# Refining a Minibinder Against Ribosome-Recycling Factor

The target is ribosome-recycling factor from Candidatus Berkelbacteria, a protein that helps disassemble ribosomes after translation. The binding site spans strands, loops and adjoining helices, and mixes aromatic and polar side chains.

Target sequence: MVKDIISDAEKRMVGALSNLSEELKKIRTNRANSSLVEDIPVSYYGSTISLKEAATITTPEPSLIQIKPFDRNAIGDIELAIRNAELGFSPINDGTFVRISIPSLTEERRVELASQVKRAGENAKVQLRTLRGEAWSKVQDLVKKSEATEDDKYRSEKELNELIERMNKQVDSTVSAKEAEVMKI

Starting binder, 66 residues: SPEDKPWEDMTLAEKFRANSRGLLVIIRHARRRFGPGSPERRREIRRLIRMFLAAVLDDVEEDLRQ

In silico complex, binder last:
């Protein structure tokens, strides 16, 4: 009875942490990745091939995509295809490679994203406090109905306090990790 | 994706695999563009093979200089 209430509260709190993690994954950090460009259609012999079919794509730095065409004759068509994709990237063609600089986040944008991360963490903590409160209310109701003892109430309060402390630490850890990721870029 | 090394830092084996994959893909497109037995198809496939061999030789020479 009381044990089931605390177990249910823990399951719901784990769900709140999972929701936080999913929300934070949506906050983009603007890193160079081959997936940004690999499906760009390139005109080749009057037909269309993907960029990953026409070139080796590497990301040697977080701000740089390097593209080495297999067929040197295609380098101009590759550059044009990237410009036509209108992704906001400026390709530079040196005759052997096409390089794309991925714009870094401005300090203002970094501060904005960090604020979003912090707000998401605070919202998760509010959810945790609500779940603790609901569980505590259910425990108190059982004691009032004489379906649990005062000793059960005392133990449950300690367990709920320990539970929310652990969950809040996990929120802080998750938020700190994402804040560090955002500031690294 | 992981932070990859630039082309210049790739091993000879890595470069060979990339060039080989590229050759096979591009030959497939040349076959689709030009009909079987056409002189244009034969000419283009030969050009691509020569380009591949030249790239392999360049990569080997660069590796030996290091």
């Amino acid at each position: 009875m009381v044990k089931d209430i605390i177990s249910d509260a823990e399951k719901r709190m784990v769900g709140a942490l999972s929701n936080l993690s999913e929300e934070l994954k949506k906050i983009r950090t603007n890193r160079a990745n081959s997936s940004l460009v690999e499906d760009i259609p390139v005109s080749y012999y009057g037909s269309t091939i993907s960029l990953k079919e026409a070139a080796t794509i590497t990301t040697p730095e977080p701000s740089l995509i390097q593209i080495k065409p297999f067929d040197r004759n295609a380098i101009g068509d590759i550059e044009l295809a990237i410009r036509n994709a209108e992704l906001g990237f400026s390709p530079i063609n040196d005759g052997t490679f096409v390089r794309i600089s991925i714009p870094s986040l401005t300090e203002e944008r970094r501060v904005e994203l960090a604020s979003q991360v912090k707000r998401a963490g605070e919202n998760a903590k509010v959810q945790l406090r609500t779940l603790r409160g609901e569980a505590w209310s259910k425990v108190q109701d059982l004691v009032k109905k004489s379906e649990a003892t005062e000793d059960d109430k005392y133990r449950s309060e300690k367990e709920l306090n320990e539970l929310i402390e652990r969950m809040n630490k996990q929120v802080d850890s998750t938020v700190s990790a994402k804040e560090a990721e955002v500031m690294k870029i | 994706s992981p932070e990859d090394k630039p082309w210049e830092d790739m091993t000879l084996a890595e470069k060979f695999r990339a060039n080989s994959r590229g050759l096979l893909v591009i030959i497939r497109h040349a076959r689709r563009r030009f009909g079987p037995g056409s002189p244009e198809r034969r000419r283009e496939i030969r050009r691509l093979i020569r380009m591949f061999l030249a790239a392999v030789l360049d990569d080997v020479e660069e590796d030996l200089r290091q």

Structures and effects on binding are both computed, not measured.

Initially, the binder's N-terminal loop lies against target T56, P60 and F97. Helix 1 meets target Y44, E53 and F70, while helix 2 meets target Y45 and D71. Each variant makes two replacements in the incumbent, the best design so far, and only a variant that improves on it is carried forward. Residues belong to the binder unless identified as the target's.

## 1. N19→I and L23→Q

These replacements leave the binder's predicted hold far looser than the incumbent's. In helix 1, N19 only grazes target F70, and L23 has no steady partner. The variant cannot be placed reliably, and such sparse contacts do not explain the loss.

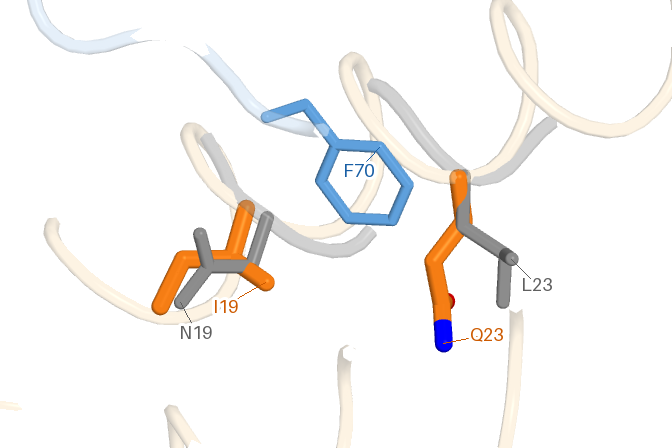
N19→I and L23→Q overlaid on the earlier pose near target F70, with old side chains gray, new ones orange and target residues blue. Dashes in these pictures mark polar contacts in a single prediction; the text follows the consensus of the predictions, so the two can differ.

## 2. E3→D and E8→D

Against the incumbent, this variant is predicted to bind worse. Loop position 3 stays peripheral, but D8 loses E8's packing against target F97 and salt bridge to target R99. Neighboring W7 also loses contact with target Q66 and F97. Aspartate keeps the charge but has less reach, which may unsettle the loop.

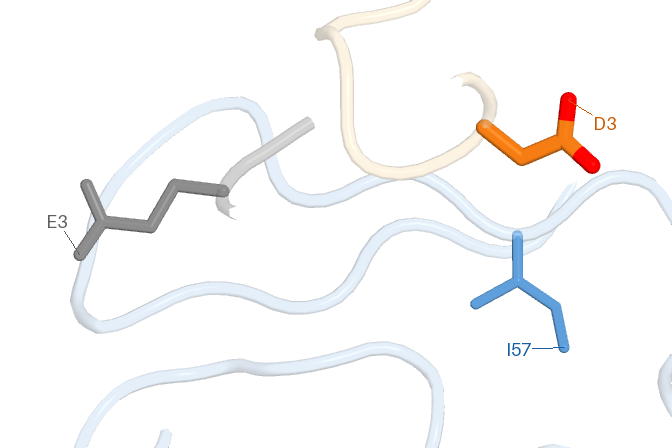
E3→D near target I57, with the old binder overlaid on the new pose.

## 3. I26→T and L48→F

With these replacements, the binder is expected to attach more loosely. In helix 1, the smaller T26 retains target F70 but loses target Y44. In helix 2, F48 presses against target D71, which leucine only brushes. The lost tyrosine contact may matter, although neither replacement is isolated.

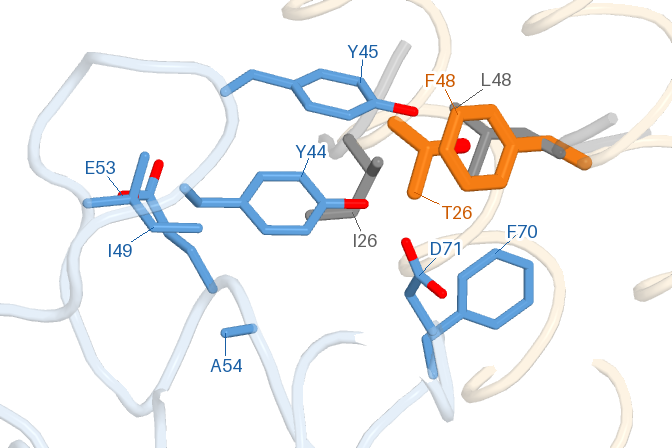
I26→T and L48→F among target Y44, F70 and D71.

## 4. R21→N and L48→A

This pair leaves the modelled hold about as it was. N21 gives up arginine's hydrogen bond from helix 1 to the backbone of target K52, and position 48 remains marginal. Meanwhile, H29 trades target I49 for hydrogen bonds to target Y44 and S47, perhaps compensating.

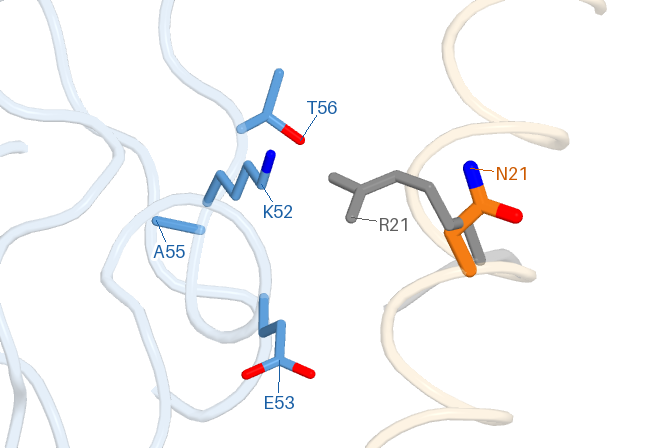
R21→N beside target K52, E53, A55 and T56.

## 5. P6→T and W7→D

Compared with the incumbent, this variant is predicted to bind about equally well. T6 moves from target P60 to T59. D7 meets target T58, giving up tryptophan's broad contact with target T56, K68 and F97. The pose shifts, and new helix contacts with target Y44, Y45 and N73 may offset the loop's losses.

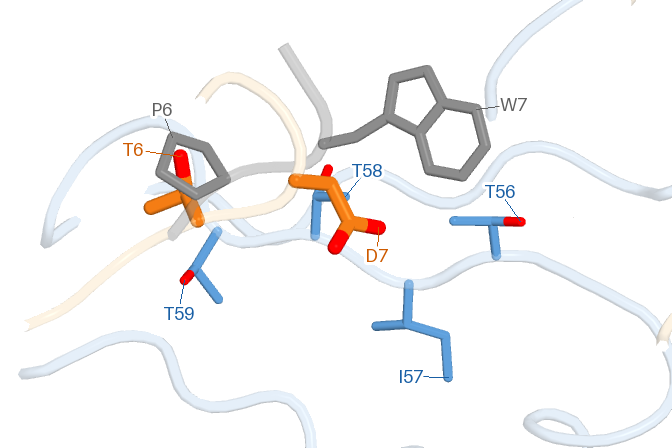
P6→T and W7→D near target T56 through T59, with the old binder overlaid on the new pose.

## 6. I26→A and H29→R

Here the binder is expected to attach far more loosely. In the incumbent's helix 1, I26 rests on target Y44 and F70, and H29 on target I49. No reliable pose emerges, but removing nonpolar surface while adding a long, charged side chain plausibly disrupts this patch.

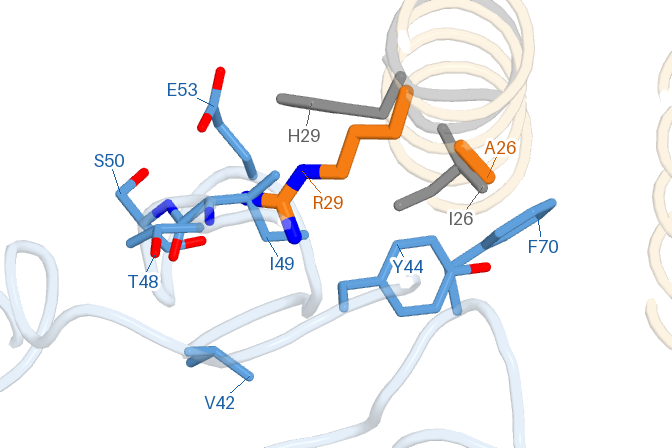
I26→A and H29→R overlaid on the earlier pose near target Y44, I49 and F70.

## 7. D4→Y and I26→S

These replacements tighten the predicted hold, and the variant becomes the incumbent. Where D4 hardly reaches the target, the large ring of Y4 lies against target R31, T59, E61 and P62, and its residue hydrogen-bonds to that arginine. S26 exchanges packing against target Y44 for a hydrogen bond and retains target F70. K5 also gains a backbone hydrogen bond to target T59. Either replacement could supply the benefit.

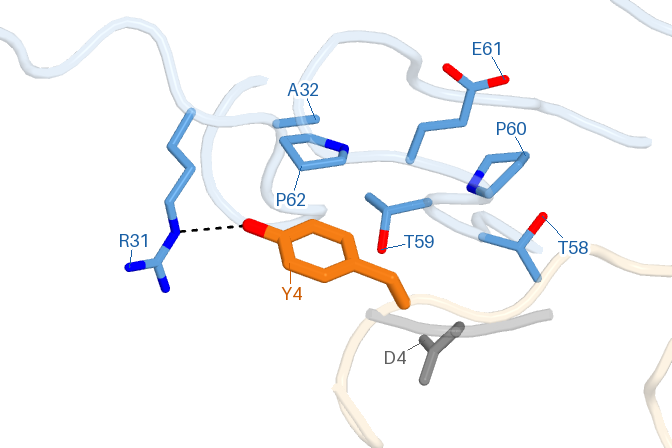
D4→Y among target R31, T59, E61 and P62.

## 8. K5→R and H29→I

Against the new incumbent, this variant is predicted to bind better, and both replacements are kept. R5 preserves the backbone bond to target T59. I29 retains target Y44 and exchanges target I49 for S47, while S26 now packs against target Y44 too. A snugger fit around that tyrosine may explain the gain.

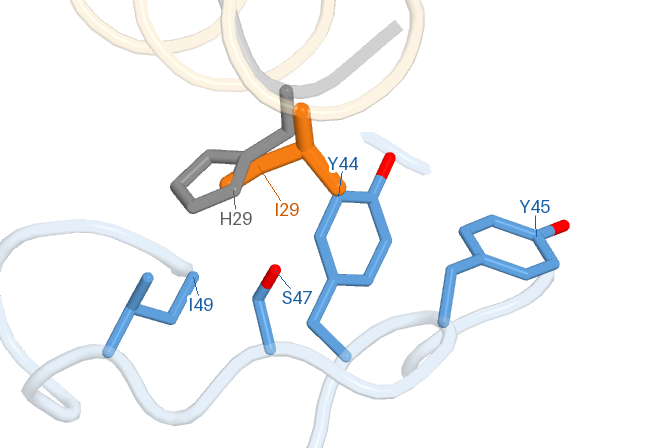
H29→I beside target Y44, Y45, S47 and I49.

## 9. P6→Q and L48→N

With this pair, computed binding is looser. Q6 still rests on target P60, and N48, like leucine, only skims target Y44, F70 and D71. The cost may be indirect, since S26 loses both its hydrogen bond and its packing with target Y44.

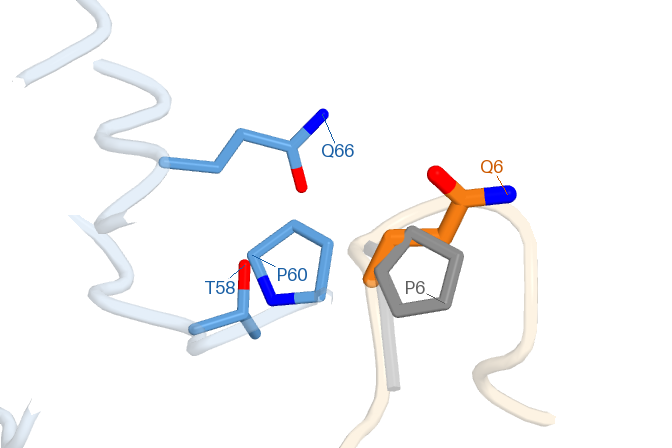
P6→Q near target T58, P60 and Q66.

## 10. E3→D and M51→Q

These replacements leave the predicted hold essentially unchanged. D3 loses the incumbent's backbone hydrogen bond to target T59 and salt bridge to target K184. In helix 2, Q51 keeps target D71 and trades packing on target F70 for hydrogen bonds to the target backbone at F70 and R72. Gains and losses may cancel.

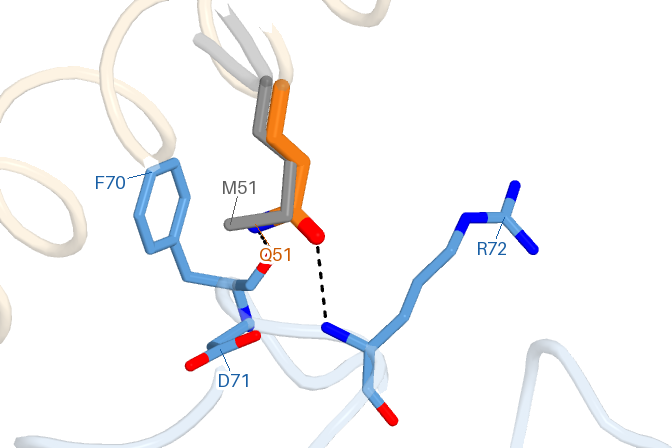
M51→Q beside target F70, D71 and R72.

## 11. R5→H and E8→L

Relative to the incumbent, this variant is expected to bind worse. H5 loses the backbone bond to target T59, and L8 loses glutamate's faint contact with target Q66 and F97. The pose shifts and Y4 leaves target E61 and P62, suggesting a poorly seated loop.

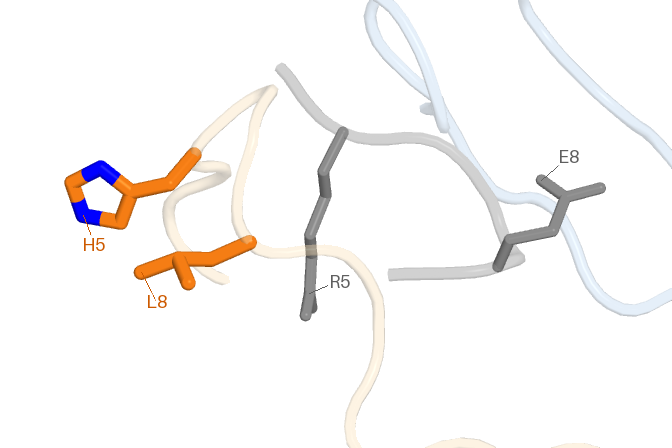
R5→H and E8→L, with the old binder overlaid on the new pose and no target residue close enough to draw.

## 12. E8→L and R33→L

Here modelled binding is far looser, with no dependable pose. E8 is peripheral in the incumbent, whereas R33 in helix 1 lies against target Y45. Leucine may lack the reach or charge that suits arginine to this ring, although E8→L could share responsibility.

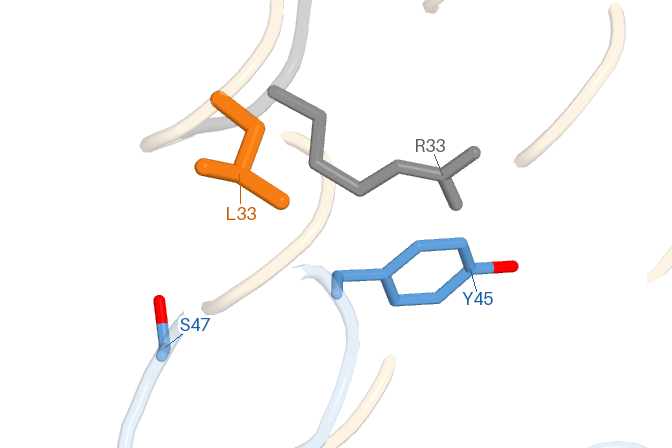
R33→L near target Y45 and S47.

## 13. P6→A and L48→Y

This pair leaves the computed hold much as it was. A6 maintains proline's contact with target P60, and the bulkier Y48 settles against target D71, while S26 loses its packing on target Y44. Neither the proline nor the leucine appears essential.

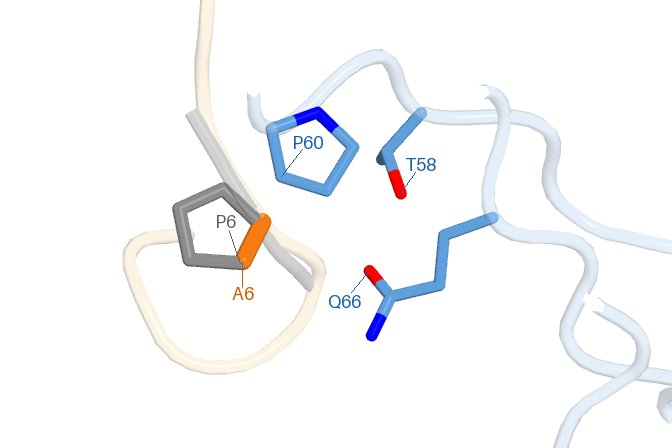
P6→A near target T58, P60 and Q66.

## 14. L23→I and S26→L

Against the incumbent, this variant is predicted to bind worse. I23 loses the contact that L23 now makes with target F70. L26 touches target Y44, F70 and D71 but cannot reproduce serine's hydrogen bond to the tyrosine. The added nonpolar bulk apparently fails to repay these losses.

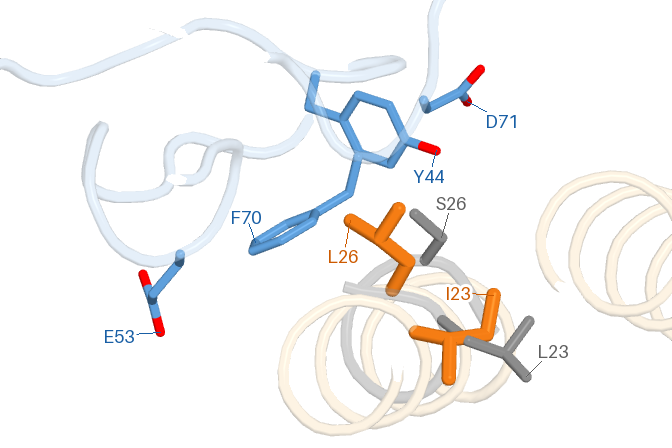
L23→I and S26→L among target Y44, E53, F70 and D71.

## 15. E3→V and I29→M

With these replacements, predicted binding is tighter, and the variant becomes the incumbent. V3 surrenders glutamate's bonds to target T59 and K184. However, M29 spans target Y44, Y45 and I49, where isoleucine meets target Y44 and S47. A30, F34 and E44 also gain contacts with target Y45, so the long, flexible methionine may help seat this whole region.

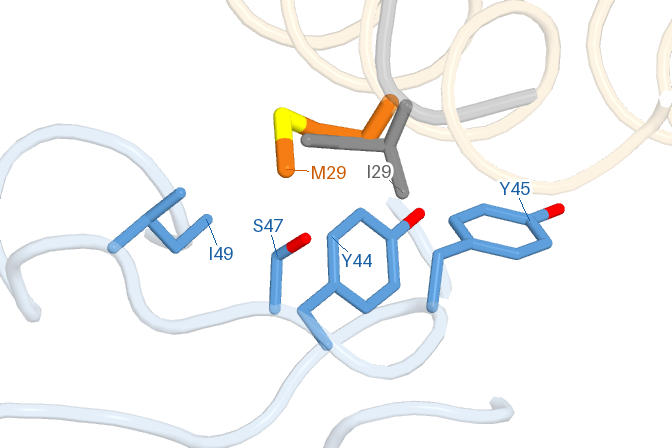
I29→M among target Y44, Y45, S47 and I49.

## 16. Y4→P and M29→N

This pair leaves the expected hold far looser, and the pose is uncertain. Proline removes the ring that covers target T59, E61 and P62. Asparagine offers a short, polar group where methionine meets target Y44, Y45 and I49. Either change could remove an anchor.

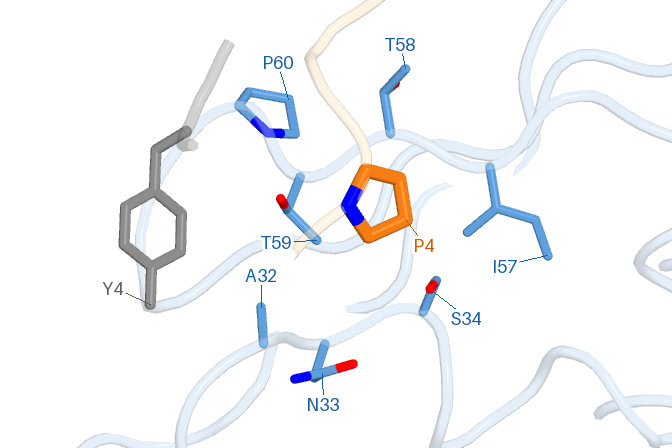
Y4→P overlaid on the earlier pose near target T58, T59 and P60.

## 17. R21→M and F34→E

Compared with the incumbent, this variant is predicted to bind far worse. Neither new residue makes a lasting contact. R21 only brushes target K52 and A55, whereas loop residue F34 rests against target Y45. Since variant 4 tolerates losing R21, exchanging the aromatic ring for a carboxylate is the likelier cause.

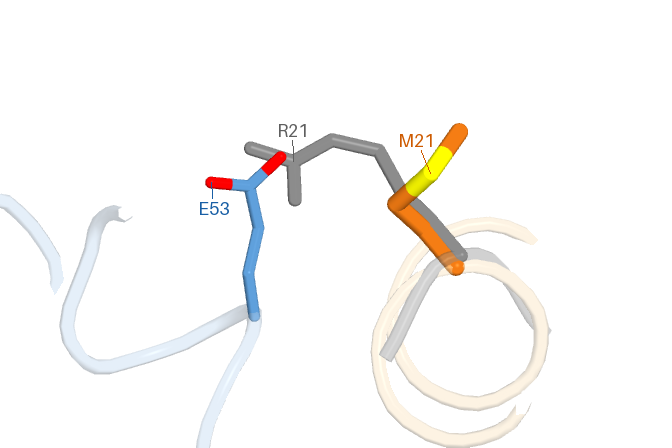
R21→M near target E53, with the old binder overlaid on the new pose.

## The resulting design

Variant 15 is the best overall, with a confidently modelled interface and far better predicted binding than the start. Its net replacements are E3→V, D4→Y, K5→R, I26→S and H29→M.

Final sequence: SPVYRPWEDMTLAEKFRANSRGLLVSIRMARRRFGPGSPERRREIRRLIRMFLAAVLDDVEEDLRQ

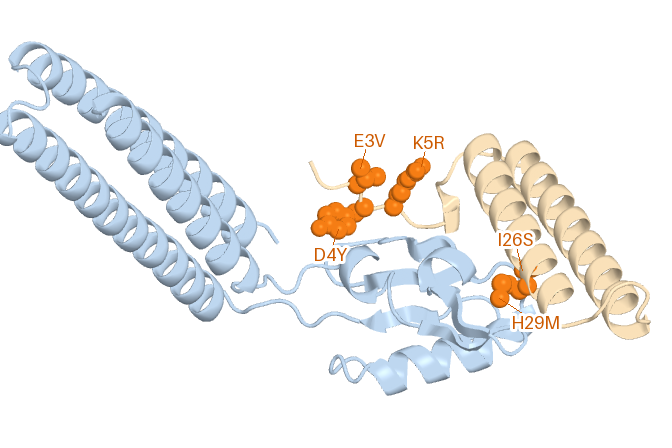
The final complex, with the target pale blue, the binder pale orange and side chains that differ from the start as orange spheres.

## What this target wants

Because the replacements come in pairs, individual preferences remain inferences. The predictions favor close coverage of the target's aromatic residues. A flexible, nonpolar M29 spans target Y44 and Y45, while A30, R33, F34, E44 and R47 surround the latter with packing and hydrogen bonds. A small hydroxyl side chain, serine, suits position 26 beside target Y44, and hydrophobic L23, M51 and F52 cover target F70. R28 and R47 add salt bridges to target E53 and D71, respectively.

In the N-terminal loop, the predictions favor an aromatic residue at position 4 and a backbone hydrogen bond from position 5 to target T59. Positions 3, 6 and 48 accept some variation, as does position 51, and even the well-packed W7 can be exchanged in the starting design.

The changes to avoid are those that accompany predicted losses: proline at 4, aspartate or leucine at 8, leucine in place of S26, arginine or asparagine at 29, and removal of the R33 or F34 side chain from target Y45.